Mutating a helical minibinder against Cas2

The surface of the CRISPR-associated endoribonuclease Cas2 covered here is a sheet of beta strands, with hydrophobic side chains in the middle and polar and charged ones around the rim. A 90-residue minibinder lays its second and third helices across the sheet, while its first helix starts out near the target's C-terminal tail.

Target sequence: MYVILIYDMDSKRVGKMLKLCRQYLNWIQNSVFEGEISPSRLKKLSAKMKMIMNEDYDSIIIFKHRQKIEMNREVIGVERNPLDKFL

Starting binder: SLEERIRRALRAIERLQRSVDDLAAAGIARDEVEFLRSILRFLRDFAQRILELQQAGRDLEKNRGRLARVRAIIQMVHEMVQAMQERLAQ

Folding the sequences together gives this model.
Amino acid sequence: MYVILIYDMDSKRVGKMLKLCRQYLNWIQNSVFEGEISPSRLKKLSAKMKMIMNEDYDSIIIFKHRQKIEMNREVIGVERNPLDKFL
Amino acid sequence: SLEERIRRALRAIERLQRSVDDLAAAGIARDEVEFLRSILRFLRDFAQRILELQQAGRDLEKNRGRLARVRAIIQMVHEMVQAMQERLAQ
Repeated sequence: MYVILIYDMDSKRVGKMLKLCRQYLNWIQNSVFEGEISPSRLKKLSAKMKMIMNEDYDSIIIFKHRQKIEMNREVIGVERNPLDKFL
Repeated sequence: SLEERIRRALRAIERLQRSVDDLAAAGIARDEVEFLRSILRFLRDFAQRILELQQAGRDLEKNRGRLARVRAIIQMVHEMVQAMQERLAQ
């Protein structure tokens, strides 16, 4: 399956969460990840995330799709956000 | 101002919602369209909440990071929409 994973996490836990999520998914930026993952591996990731998070202060959101969605993206060198014109 | 940047993000989300609606009307990629709609609905609600918090003077230190996450997802959706539009044009 294909997922987009986002978390909002206290700074004292964010480093550990980043290292965990990078083992399973592609890091986009900040606390945003994407990629293909099996249901069983997603279950393992979710269980490990719950061990790190504090449900009173942290949140995790996962969008799931049955197959990868193509992105029309090419990056050479330092990436600039194409939405910068909206600043 | 951060408030202006949040409003710009809301306008970008709205434009993407219209683009996804156009793809839906073309009758292709139905599963992808529904997935993108759900993401855009979340982004709109989340960005609107960030705006409300910003206007109320709440969570000011967190709102810049929250907006950065919204913008990253907007960019991913934008790229997905472009890819689907290119397929439709072929």

All structures and changes in binding below come from computation, not from measurement. Each step mutates the parent, meaning the best design so far, and is compared with it.

Problem: F35, on binder helix 2, nestles among target Y2, I4, F63, K64, H65 and I69, while Q75, on helix 3, grazes target N81 and L83. What does F35K+Q75Y do?

Solution: Predicted affinity falls sharply, and the binder can no longer be placed reliably. Putting a charge into the ring's largely hydrophobic seat is a likely cause, though this step cannot separate the two mutations.

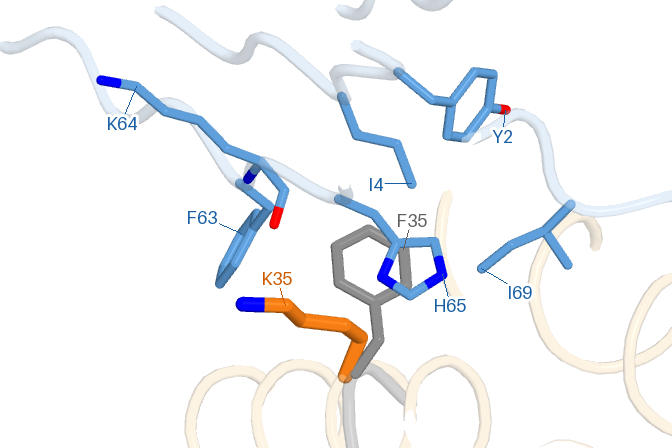
F35K laid onto the parent's pose, with the old side chain gray, the new one orange, and target Y2, I4, F63, K64, H65 and I69 blue. Throughout, dashed lines are the polar contacts of just the one model drawn; a bond that most other predictions lack is treated as absent in the text.

Problem: Binder S38, on helix 2, only just reaches target F63. How does S38M fare?

Solution: Predicted binding is essentially unchanged, so the parent stays. Methionine does rest against target F63, but the binder loses contacts with target L83 and F86 while gaining one with N72. These shifts may cancel out.

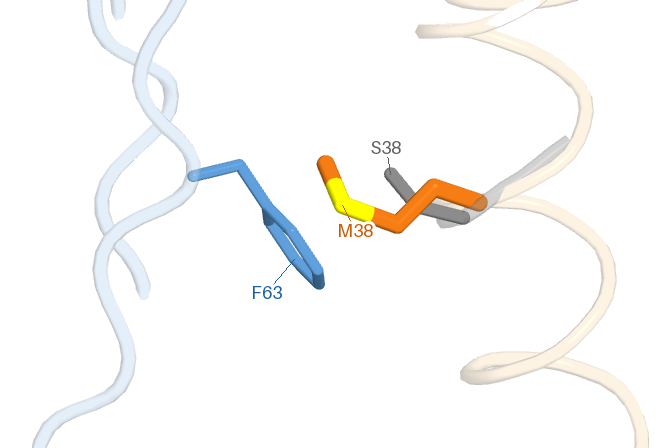
S38M beside target F63.

Problem: Binder Q75 skims N81 and L83 in the target's tail. What happens when Q75N shortens it?

Solution: The mutation is predicted to be harmless, with no gain to carry forward. Asparagine keeps the amide and still brushes target L83, as might be expected at a peripheral position.

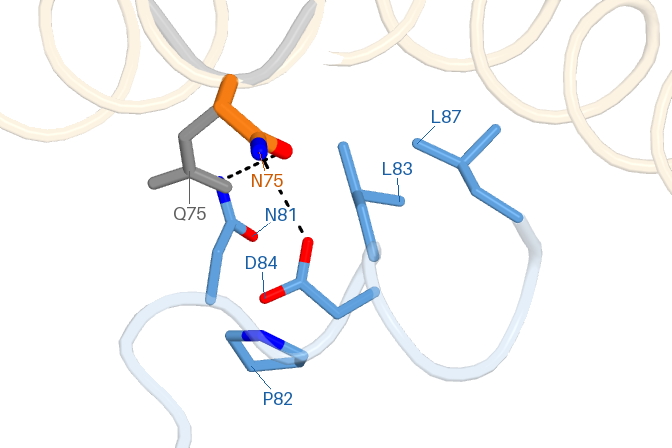
Q75N near target N81, P82, L83, D84 and L87.

Problem: R8, on binder helix 1, touches target F86 and L87. E79, on helix 3, lies along target M71, N72 and R73, forming a backbone hydrogen bond with N72 and a salt bridge with R73. What comes of R8H+E79M?

Solution: Predicted affinity holds level, and the parent is retained. Histidine touches only target L87. Methionine gives up the salt bridge, keeps the backbone bond and lies against target M71 and I76, so nonpolar contact may be substituting for the charge pair.

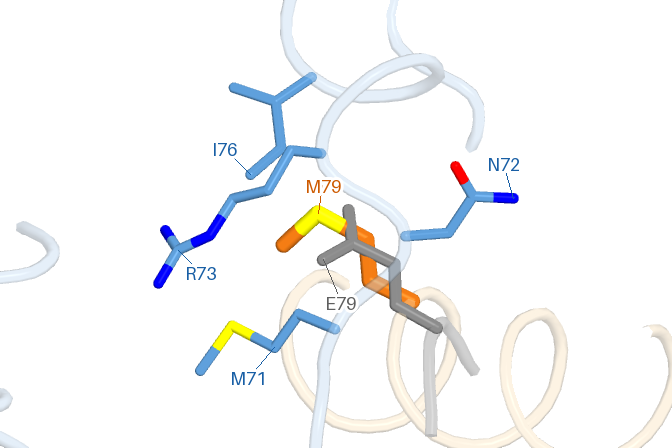
E79M with target M71, N72, R73 and I76.

Problem: F42, on binder helix 2, covers target I61 and F63. R71, on helix 3, pairs with target D84 and leans on L87. How does F42H+R71K compare?

Solution: The calculation has no real preference, so neither mutation is kept. Histidine still meets target F63 and lysine still meets target L87, suggesting that the lost I61 contact and D84 salt bridge are dispensable.

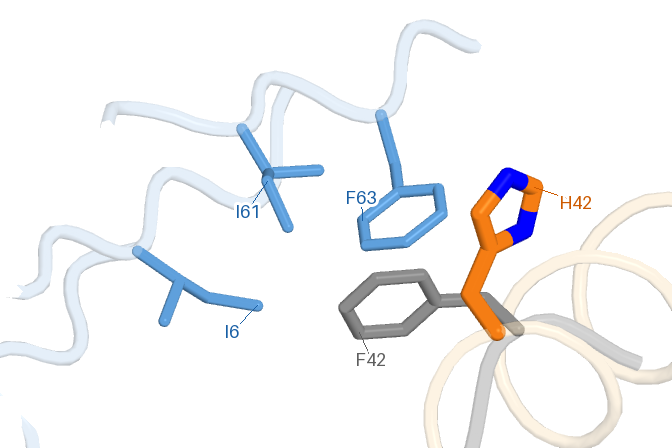
F42H with target I6, I61 and F63.

Problem: E32, on binder helix 2, and A83, on helix 3, flank a target loop, the first touching I69 and the second E70 and N72. What is the effect of E32W+A83L?

Solution: Predicted affinity decreases, and the pair is dropped. The modelled pose is too uncertain to give new contacts. Both replacements are bulkier and may crowd the loop, but either could be responsible.

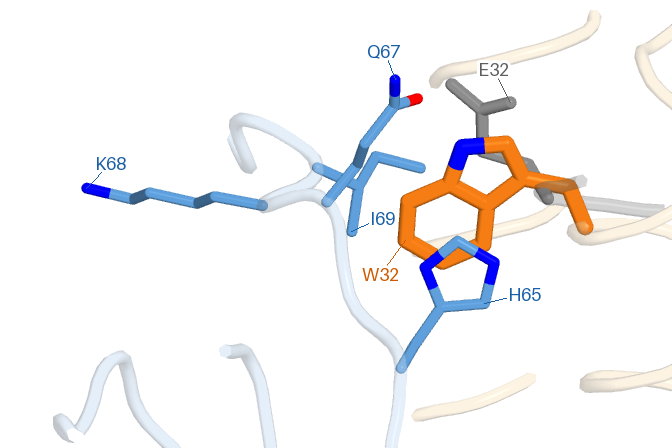
E32W near target H65, Q67, K68 and I69.

Problem: R15, on binder helix 1, rests on target F86, and binder R71 contacts target D84 and L87. Does R15E+R71Y change anything?

Solution: Predicted binding stays about the same, and so the parent stands. Glutamate forms a salt bridge with target K85, while tyrosine lies against target F86 and L87 and hydrogen-bonds to the F86 backbone. The tail may be too mobile for these contacts to count for much.

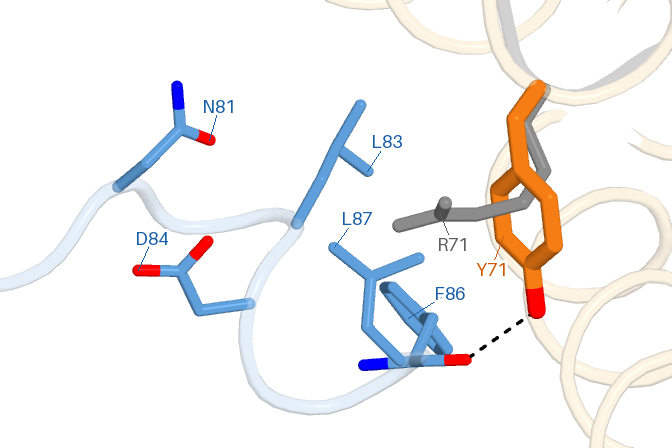
R71Y with target N81, L83, D84, F86 and L87.

Problem: Binder F35 sits in the patch around target Y2, I4 and F63, with K64 and H65 alongside. What does F35E do on its own?

Solution: It is strongly disfavored by the calculation, which finds no dependable pose. Here the loss belongs to position 35 alone. Together with the lysine variant, this suggests that the site needs a hydrophobic side chain and accepts neither charge.

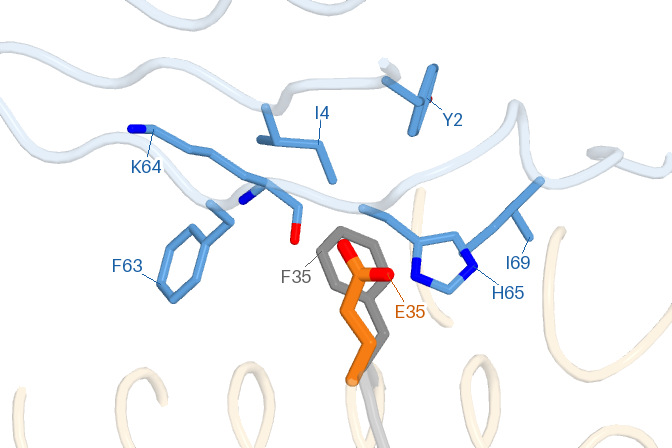
F35E laid onto the parent's pose among target Y2, I4, F63, K64, H65 and I69.

Problem: D31, on binder helix 2, forms a salt bridge with target R66. How does D31L turn out?

Solution: The mutation is predicted to be harmful, and the binder's placement becomes uncertain. Leucine cannot pair with arginine, so an electrostatic anchor at the rim is probably lost. The starting design remains the parent.

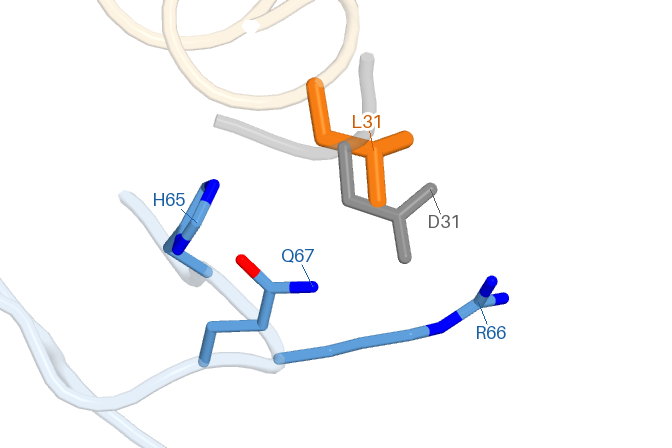
D31L near target H65, R66 and Q67.

Problem: Near the end of binder helix 3, A83 touches target E70 and N72, and E86 hydrogen-bonds to that same N72. What follows from A83S+E86N?

Solution: Predicted affinity hardly moves, and the pair is set aside. Serine keeps the contact with target E70, while asparagine only skims target N72. The original hydrogen bond seems to contribute little.

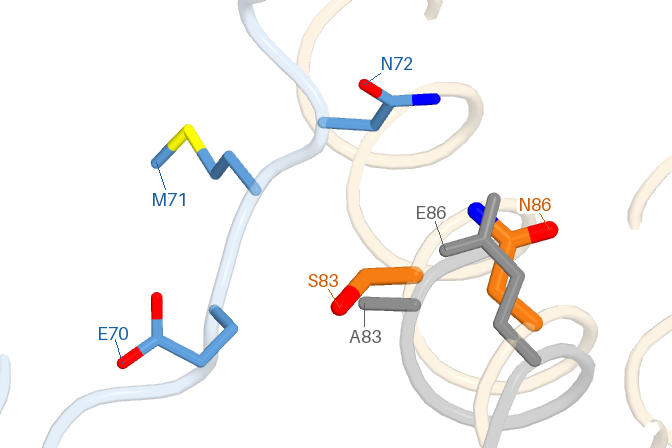
A83S+E86N with target E70, M71 and N72.

Problem: On binder helix 2, E32 leans on target I69 and S38 lightly touches target F63. Where does E32D+S38D lead?

Solution: Predicted affinity rises greatly, and this variant becomes the parent. Binder D32 keeps target I69 and adds a hydrogen bond to H65 and a salt bridge with R66. Binder D38 settles against target F63. Nearby, binder D31 gains target H65 and binder F42 gains target I6, though binder F35 loses target I4 and I69. The shorter acid at 32 plausibly fits the basic loop better, but neither mutation is tested alone, so the credit goes to the pair.

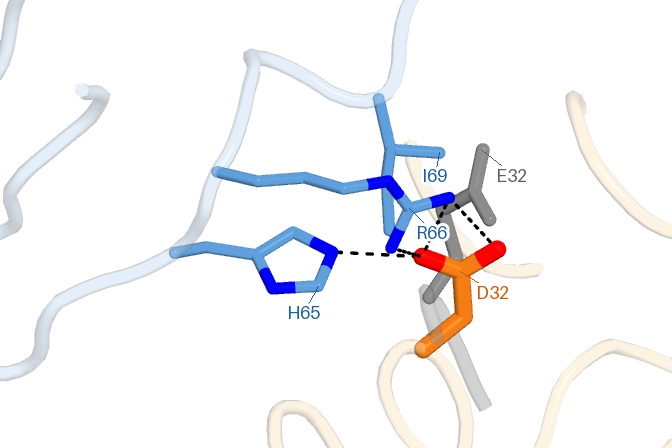
E32D with target H65, R66 and I69.

Problem: Binder R15 still lies against target F86. What if R15A trims it to a methyl group?

Solution: The trim is predicted to be harmless, though it is not adopted. Alanine makes no lasting contact with the target, another sign that the tail offers little.

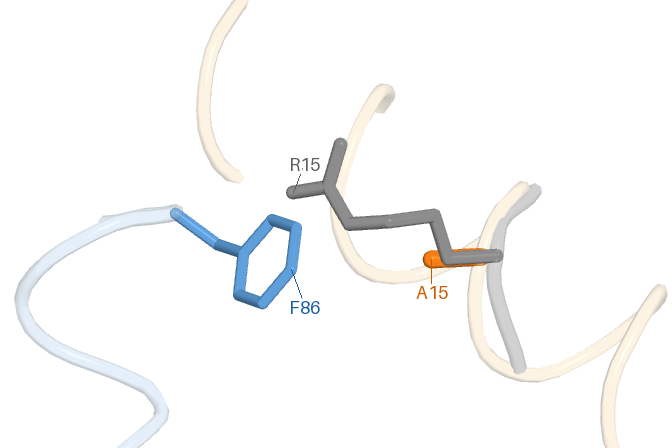
R15A near target F86.

Problem: In this parent, binder E86 makes only glancing contact with target N72 and R73. What does E86H bring?

Solution: Predicted binding is improved, and E86H joins the parent. Histidine rests against target M71, while several tail contacts disappear. A ring probably suits the methionine better than a carboxylate does, and removing an acid near target E70 may also help.

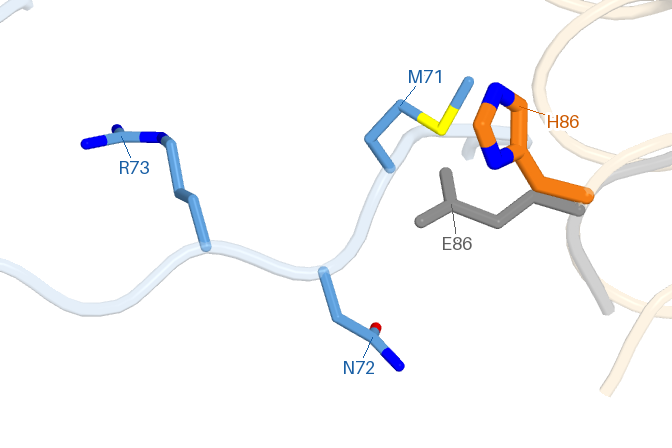
E86H with target M71, N72 and R73.

Problem: F46, on binder helix 2, has no consistent partner on the target. Does F46H matter?

Solution: Predicted binding is effectively unchanged, and phenylalanine stays. Histidine finds no regular partner either. The salt bridge from binder R66 to target D8 is lost, at no evident cost.

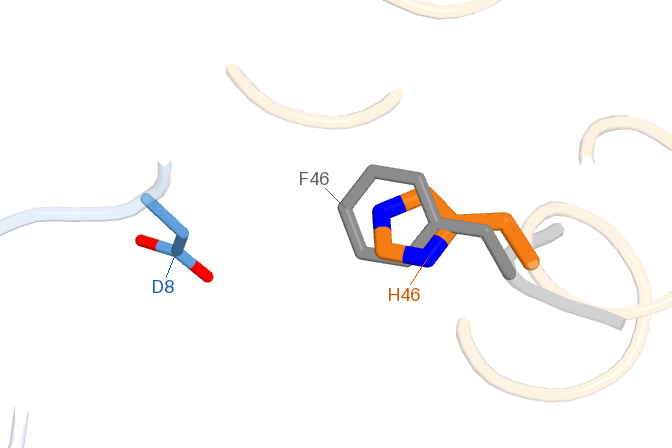
F46H near target D8.

Problem: R69, on binder helix 3, forms a salt bridge with target D8 and lies over target N30, S31 and V32. What happens when R69D reverses its charge?

Solution: Predicted affinity increases, and the mutation is carried forward. Aspartate gives up the salt bridge but hydrogen-bonds to target Q29 and N30, still touching V32. Three more hydrogen bonds appear: binder K62 to the backbone of target M9, and the backbones of binder G65 and A68 to target N30 and Q29, respectively. The short side chain may let the helix settle against this polar turn, building a network worth more than one charge pair.

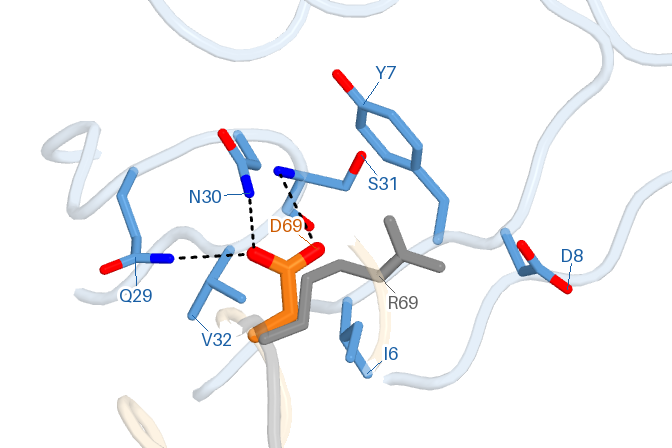
R69D with target D8, Q29, N30, S31 and V32.

Problem: Binder F42 now spans target I6, I61 and F63. How does the smaller side chain of F42V do?

Solution: Predicted affinity is about level, so the parent is kept. Valine holds target I61 and F63 but not I6, and binder I73 gains target I4. As the histidine variant also suggests, this position does not seem to require phenylalanine.

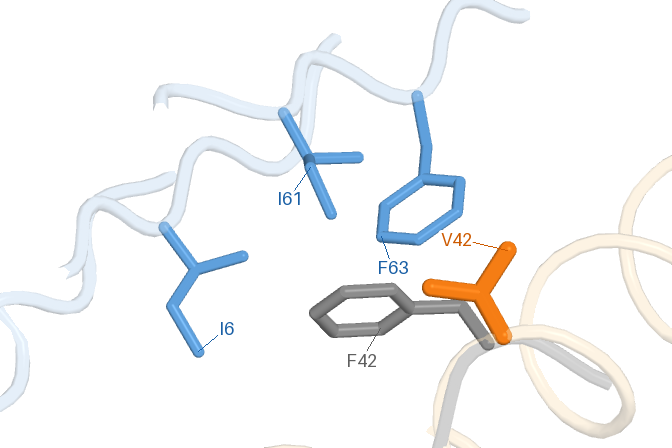
F42V with target I6, I61 and F63.

The best design overall carries E32D+S38D+R69D+E86H, and its predicted binding is far better than that of the start.

Final binder: SLEERIRRALRAIERLQRSVDDLAAAGIARDDVEFLRDILRFLRDFAQRILELQQAGRDLEKNRGRLADVRAIIQMVHEMVQAMQHRLAQ

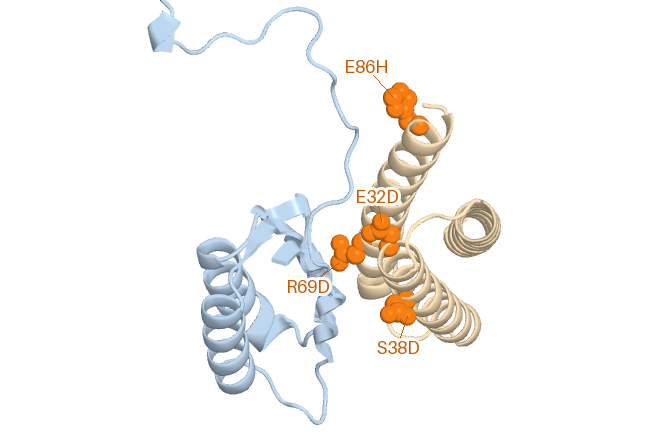
The final complex, with the target pale blue, the binder pale orange and the side chains of E32D+S38D+R69D+E86H as orange spheres.

The predictions favor a binder that covers the hydrophobic middle of the Cas2 sheet and meets its rim with short polar side chains. Binder F35, against target Y2 and F63, is the clearest hydrophobic anchor. Binder I39, I73, M76 and M80 extend that cover, although they are never varied, and position 42 tolerates smaller residues.

At the rim, the calculation favors aspartates at binder 31 and 32, facing target H65 and R66, with D32 supported only in combination with D38. It also favors aspartate at binder 69, beside target Q29 and N30, and histidine at binder 86, against target M71. Reworking contacts with the target's tail makes little predicted difference. The changes to avoid are a charge at binder 35, leucine in place of the acid at 31, and bulky residues at 32 and 83 together.